Minibinder design against a Cytophagales START-like protein

The target is a START-like domain-containing protein from Cytophagales, and the sequence used may be a single domain of it. The binding site spans a helix, adjoining strands and loops, with aromatic and aliphatic side chains bordered by many acidic ones.

Target sequence: MSKFEYNAEYEIRAAVKMVYPYIASPQGLEEWFADRVEVLNEKFLNIHWDNEQHMTKIVSQRNNSMIRFQFVESMDEAKTKAQKKDNNFLELKLNYSELTDTTYLLITDYSEMNDEEVLKELWDGLVETLREKLGA

Starting binder, 93 residues: SPRRRFLFKLRRYLFYPPGLDSEERAEIMREVMEEIRSDPEKYALWKRLMNRRYEGEDDEDGPPTDEEVEAFLEWLENQVDRKVEEVLRRRRQ

Folding the sequences together gives this model.
Amino acid sequence: MSKFEYNAEYEIRAAVKMVYPYIASPQGLEEWFADRVEVLNEKFLNIHWDNEQHMTKIVSQRNNSMIRFQFVESMDEAKTKAQKKDNNFLELKLNYSELTDTTYLLITDYSEMNDEEVLKELWDGLVETLREKLGA
Amino acid sequence: SPRRRFLFKLRRYLFYPPGLDSEERAEIMREVMEEIRSDPEKYALWKRLMNRRYEGEDDEDGPPTDEEVEAFLEWLENQVDRKVEEVLRRRRQ
Repeated sequence: MSKFEYNAEYEIRAAVKMVYPYIASPQGLEEWFADRVEVLNEKFLNIHWDNEQHMTKIVSQRNNSMIRFQFVESMDEAKTKAQKKDNNFLELKLNYSELTDTTYLLITDYSEMNDEEVLKELWDGLVETLREKLGA
Repeated sequence: SPRRRFLFKLRRYLFYPPGLDSEERAEIMREVMEEIRSDPEKYALWKRLMNRRYEGEDDEDGPPTDEEVEAFLEWLENQVDRKVEEVLRRRRQ
């Protein structure tokens, strides 16, 4: 079963601290990335696309820097660990470039999808909305 | 907005429920994209849906109407559903 790592980079003309809430909070993600984001507890969120829920675990997060969501079938971490799944994940990371005086959003989208053209088109569209919400 | 709904529907298809392997899901999406790319009217509408700033050969029509988007979404869902049913039927045989 093959998994593919899709990477993309986008220039965002806004300060890192202004962008980070849009990638790391339920309310922010709902502005551009998802229909709804439900907080289940401190480490688990349901992300909804097209009225379907997709459970995630926040597996890494650094304020004003990055967040990584691992897609999981349940909150039972022992069950997930015992099955040793190569779970899909999404990482959103912010870097400030002194050279260009701007923020870069780096995405890593790890899944079974290997059609890079579709993935690029999808992410271009999502980030266009993010830029609109930021006024950038 | 219709474009937002389309993008989220596309994202959903990348995370199809367990029961289809990754190759089956990729093949379904590849087949659907081939149908879109081979039909000039659908491909033009697809580009308008995916990139509001598309500046290809001719951007004559501007953003798609709500009716055009709804028709396209219905077609897309029917195509994906039909292909999923074929995969599931073959498994049961």

All structures here were computed, so every effect on binding is a prediction and not a measurement. Each variant was built on, and compared with, the parent sequence, meaning the best design up to that point. Swaps always refer to the binder.

The first variant was Arg4Asn/Met50Lys. Arg4, in helix 1, had hydrogen-bonded to the target backbone at Glu30, Glu31 and Ala34, while Met50, in helix 3, lay against target Glu121 and Leu122. It scored far below the parent and could not be placed reliably on the target. Asparagine may be too short to reach that backbone, and lysine may bring charge too near a leucine, but the two effects were not separated.

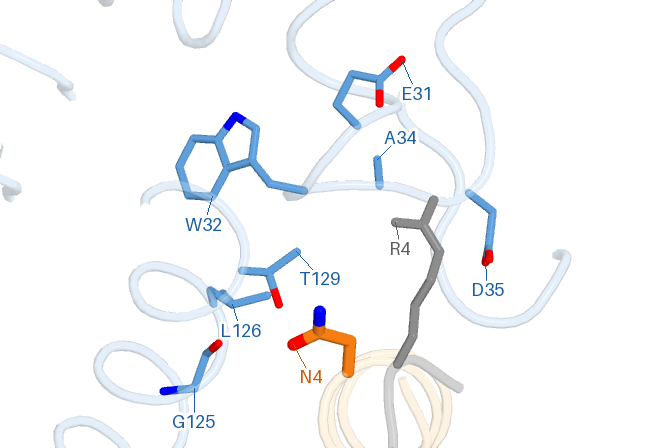
Arg4Asn laid onto the parent's pose near target Glu31 and Ala34, with the old side chain gray, the new one orange and target residues blue. These views use one predicted model apiece and draw its polar contacts as dashes; the description keeps to bonds found in a majority of the models.

Leu14Lys changed a helix 1 residue that had rested on target Met113. Predicted binding was weaker, and the binder's placement became uncertain. A charged amine probably suited this largely nonpolar spot poorly.

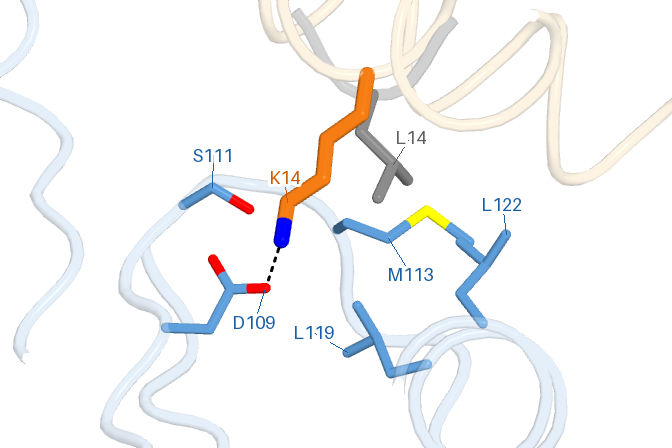
Leu14Lys with target Met113, Leu119 and Leu122.

In Arg37Glu/Arg53Lys, both original residues had formed salt bridges: Arg37, in helix 2, with target Asp115 and Glu117, and Arg53, in helix 4, with target Glu128. The pair scored far below the parent, with no dependable binding geometry. Facing two carboxylates with a third seems the likelier problem, since the lysine swap at least preserved charge.

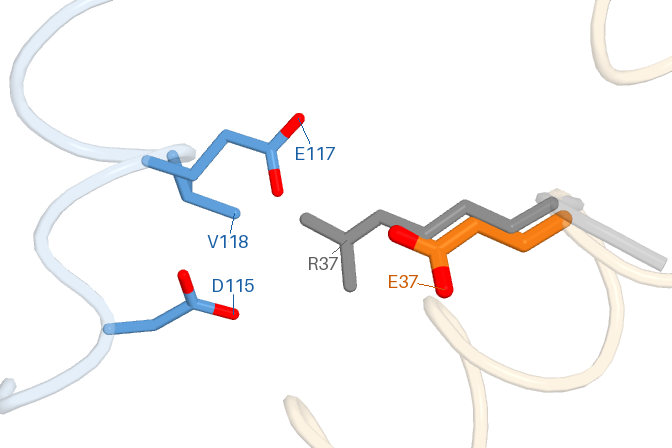
Arg37Glu laid onto the parent's pose beside target Asp115 and Glu117.

Leu7Gln/Leu14Met altered two helix 1 leucines, the first in contact with target Gly125 and Leu126, the second with target Met113. Predicted binding was stronger, and this became the parent sequence. Gln7 lay against target Leu122, while Met14 only grazed target Met113. Binder Tyr43 and Trp46 gained contact with target Glu117, whereas binder Arg3 lost its salt bridge and Phe8 lost some packing. The binder may have settled differently, but the contacts did not clearly explain the gain or single out either swap.

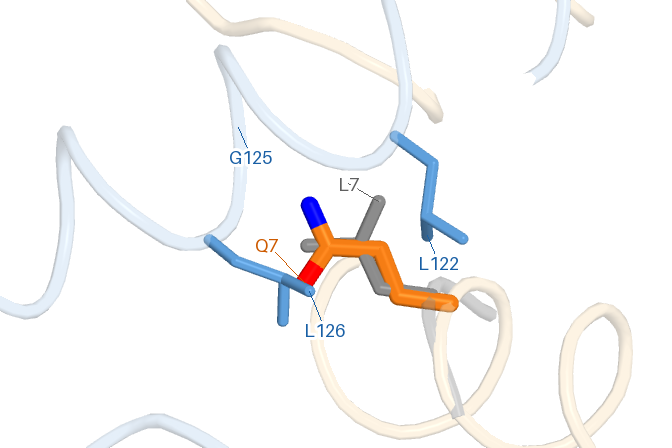
Leu7Gln with target Leu122, Gly125 and Leu126.

Phe8Gly removed a helix 1 ring that had lain across target Phe33, Ala34, Asp35 and Trp49. This variant scored below the parent. Gly8 made only faint contact with target Trp49 and Asp50. Losing the aromatic surface was the likely cost, and glycine also tends to loosen a helix.

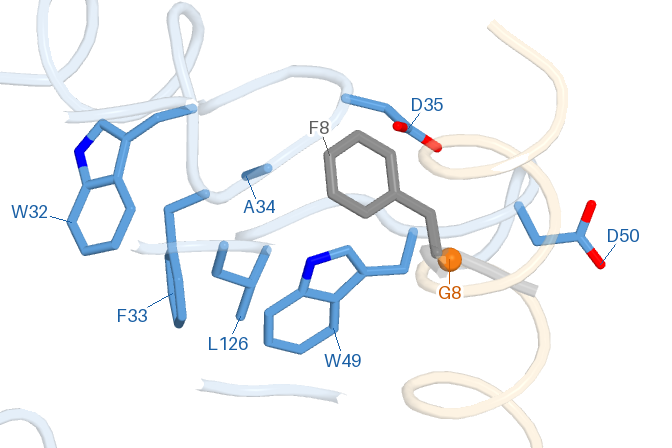
Phe8Gly with target Phe33, Ala34, Asp35 and Trp49.

Phe8Gly/Tyr16Lys combined that swap with one in the loop after helix 1. There, Tyr16 had touched target Trp49, His54 and Phe71, and its backbone had hydrogen-bonded to that histidine. Predicted binding was much weaker, and no trustworthy pose emerged. The drop exceeded that of Phe8Gly alone, suggesting that the tyrosine provided useful support in this background.

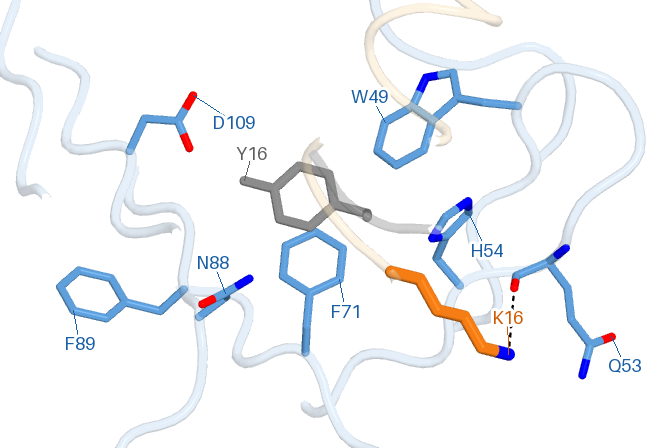
Tyr16Lys with target Trp49, His54 and Phe71.

Tyr16Lys/Ser38Ala/Trp46Tyr exchanged the same tyrosine, a helix 2 serine with no stable target contact, and a helix 3 tryptophan that had covered target Glu117, Val118 and Glu121. It scored below the parent. Lys16 formed a salt bridge with target Glu73, Ala38 remained out of contact, and Tyr46 hydrogen-bonded to target Glu121 but no longer reached the other two residues. The new polar contacts apparently did not repay the lost ring packing.

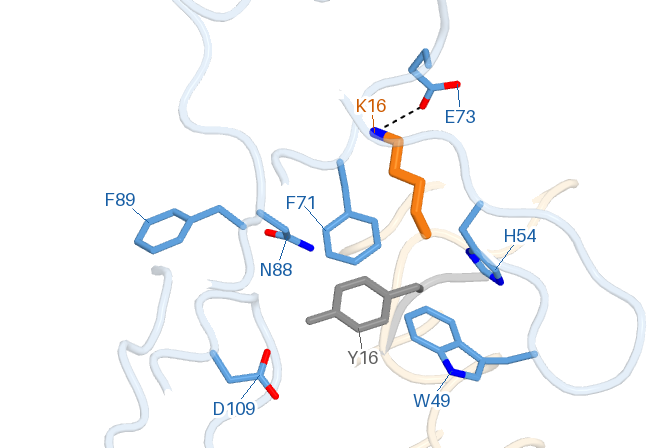
Tyr16Lys with target His54, Phe71 and Glu73.

Next came Pro18Asn/Arg53Trp. Loop residue Pro18 had touched target Glu52, and Arg53 in this parent bridged to target Glu121 and Asp124, close to the like charge of target Lys120. The variant fell far below the parent and lacked a well-defined position on the target. Tryptophan cannot form those salt bridges, and losing proline may have loosened the loop; either could have been responsible.

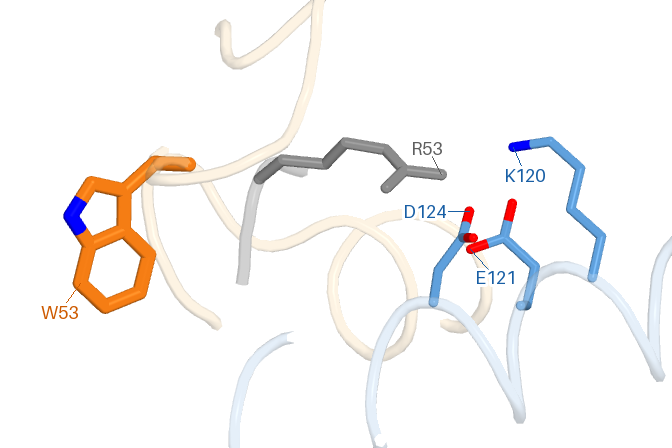
Arg53Trp with target Lys120, Glu121 and Asp124.

Ala26Ser added a hydroxyl to a helix 2 residue that had sat against target Glu112 and Met113. It scored above the parent and was carried forward. Ser26 only brushed target Met1 and Glu112. A small polar group may suit this edge of the site, though no new bond appeared to account for the improvement.

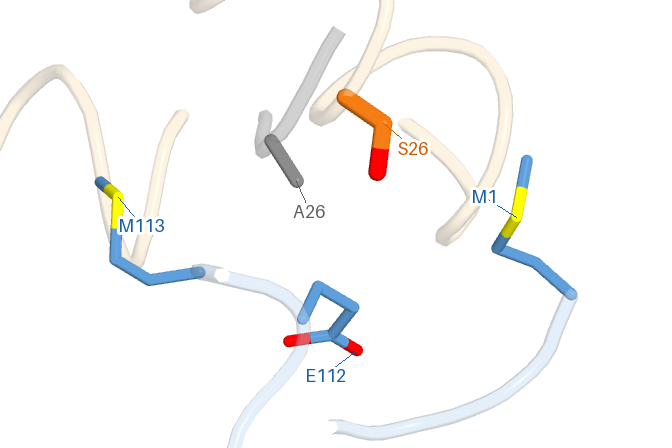
Ala26Ser with target Met1, Glu112 and Met113.

Tyr16Lys/Ala44Ser replaced the loop tyrosine, now resting on target His54 and Phe71, and a helix 3 alanine with no lasting target contact. Predicted binding was weaker. Lys16 scarcely reached target Glu52, and Ser44 found no partner. The loss of the ring's contacts with little in return was the more likely cause, although an effect of serine on the helix could not be excluded.

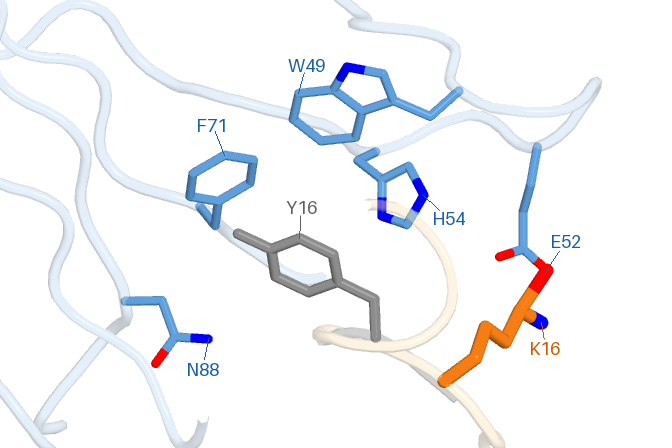
Tyr16Lys with target Glu52, His54 and Phe71.

Tyr16Lys/Trp46Tyr took away that ring together with the tryptophan lying on target Glu117, Val118 and Glu121. The score was below the parent's. Lys16 retained contact only with target His54, and Tyr46 only with target Glu121, including a hydrogen bond. Binder Arg3 and Lys47 gained salt bridges, but these seemingly could not offset the reduced packing.

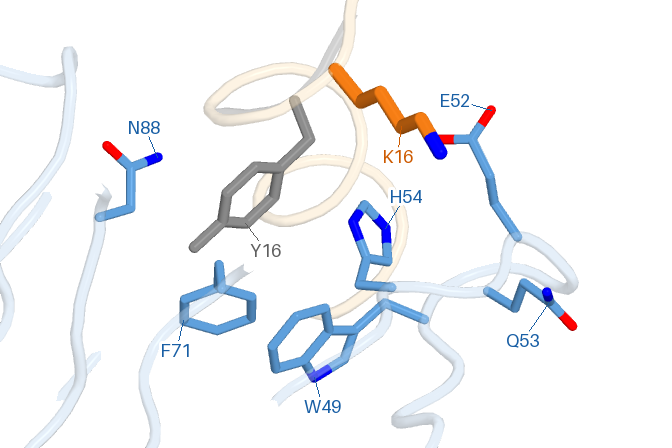
Tyr16Lys with target Trp49, His54 and Phe71.

Met29Leu exchanged one hydrophobic residue for another in helix 2, where the methionine had contacted target Met113. Predicted binding was much weaker. Leu29 still touched target Met113, but binder Trp46 lost target Glu117, and binder Tyr54 lost its hydrogen bond and packing with target Glu121. The branched side chain may have shifted the neighboring helices, as the local contact did not explain so large a drop.

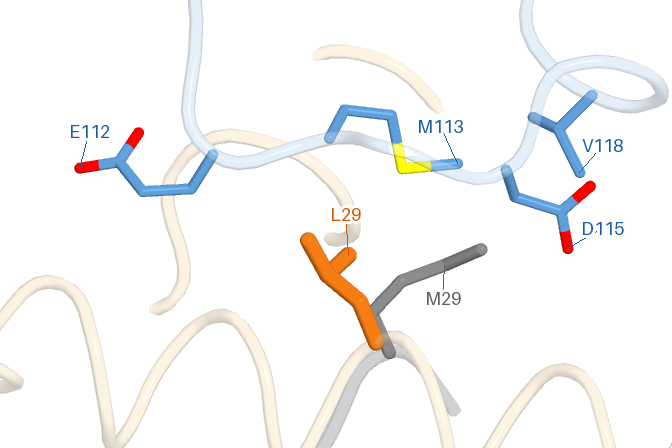
Met29Leu with target Glu112, Met113 and Val118.

Arg12Lys/Tyr16Lys/Arg25Thr changed three neighboring parts of the binder. Arg12, in helix 1, had lain on target Trp49 and bridged to target Asp50 and Glu52; Tyr16 had touched target His54 and Phe71; and Arg25, in helix 2, had paired with target Glu112. This variant scored far above the parent and replaced it.

Lys12 kept the salt bridge to target Asp50, while Lys16 and Thr25 both lay against target Glu112. Elsewhere, binder Gln7 gained target Leu126, Arg11 gained target Phe33, and the Met14 backbone hydrogen-bonded to target Asn88. Tyr16Lys had so far appeared only in lower-scoring variants, so its effect probably depended on its partners. Shortening Arg25 may have made room beside target Glu112 and let the loop reseat, but no swap was tested alone.

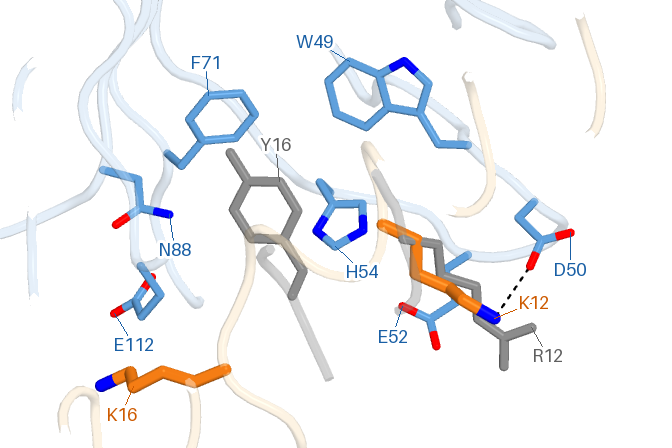
Arg12Lys and Tyr16Lys with target Asp50, Glu52, His54 and Glu112.

Arg37Ala trimmed the side chain that bridged to target Asp115 and Glu117. It scored below the parent. Ala37 made no consistent target contact, and binder Met14 lost its hydrogen bond to target Asn88. Together with the earlier glutamate variant, this suggested that the acidic pair favors a positive partner.

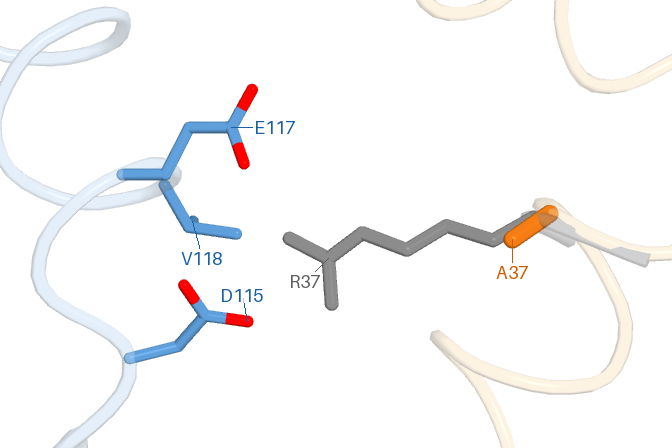
Arg37Ala with target Asp115 and Glu117.

Met14Glu/Ser22Ala/Lys47Leu followed. Met14 by now nestled against target Ser111, Met113 and Leu119, with backbone hydrogen bonds to target Asn88 and Glu112. Ser22, in helix 2, touched target Lys3 and hydrogen-bonded to target Glu112, while Lys47, in helix 3, had no regular partner. Predicted binding was far weaker, and the pose was unresolved. As with Leu14Lys, charge at position 14 was a plausible cause, though losing the serine's hydrogen bond may have contributed.

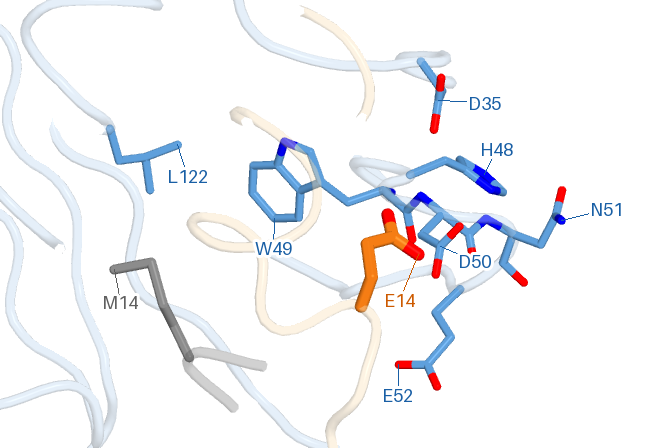
Met14Glu laid onto the parent's pose, with target Trp49, Asp50 and Glu52 among the residues drawn.

In Gln7Ala/Tyr43Gln/Arg52Met, the glutamine had rested on target Leu122 and Leu126, the helix 3 tyrosine had skimmed target Glu117, and the helix 4 arginine had bridged to target Glu128. The result was far below the parent. Ala7 hardly reached the leucines, Gln43 had no stable contact, and Met52 lay on target Gly125. Binder Phe15 also lost target Asn88. Thinner packing and a missing salt bridge probably outweighed a few new polar contacts elsewhere.

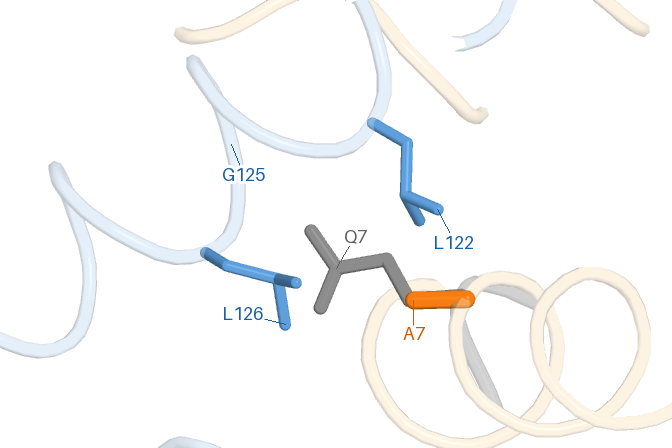
Gln7Ala with target Leu122, Gly125 and Leu126.

The best design overall carried Leu7Gln/Arg12Lys/Leu14Met/Tyr16Lys/Arg25Thr/Ala26Ser. It scored far above the starting binder and had a confidently predicted interface.

Final sequence: SPRRRFQFKLRKYMFKPPGLDSEETSEIMREVMEEIRSDPEKYALWKRLMNRRYEGEDDEDGPPTDEEVEAFLEWLENQVDRKVEEVLRRRRQ

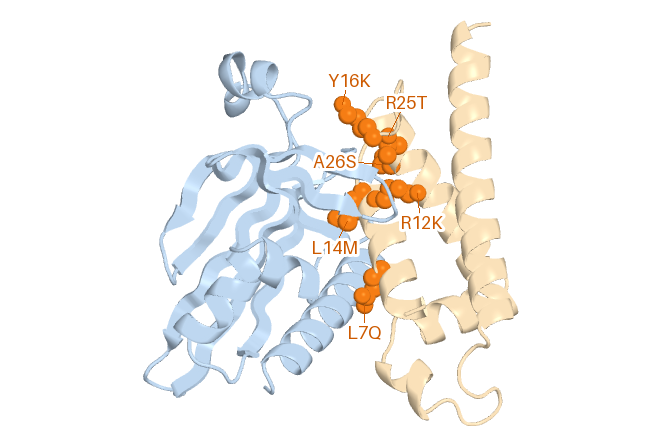
The whole final complex, with the target pale blue, the binder pale orange and side chains that differ from the start shown as orange spheres.

For this target, the predictions favored a nonpolar core ringed by positive charges. Binder Phe8 and Phe15 covered the aromatic patch around target Trp49, while Met14 and Met29 met target Met113. Along the target helix, binder Gln7, Met33, Trp46 and Met50 supplied sizable uncharged side chains. At the rim, binder Lys9 and Lys12 paired with target Asp50, Arg11 with target Asp109, Arg37 with target Asp115 and Glu117, and Arg52 with target Glu128, while Arg4 bonded to the target backbone. Near target Glu112, the models favored small hydroxyl residues at binder positions 22, 25 and 26, with Lys16 succeeding only alongside Lys12 and Thr25.

Single swaps argued most directly against glycine at binder position 8, lysine at 14, leucine at 29 and alanine at 37. Combined swaps, less conclusively, argued against acids at 14 or 37, shrinking the side chains at 4, 7 or 46, and removing the positive charge at 52 or 53.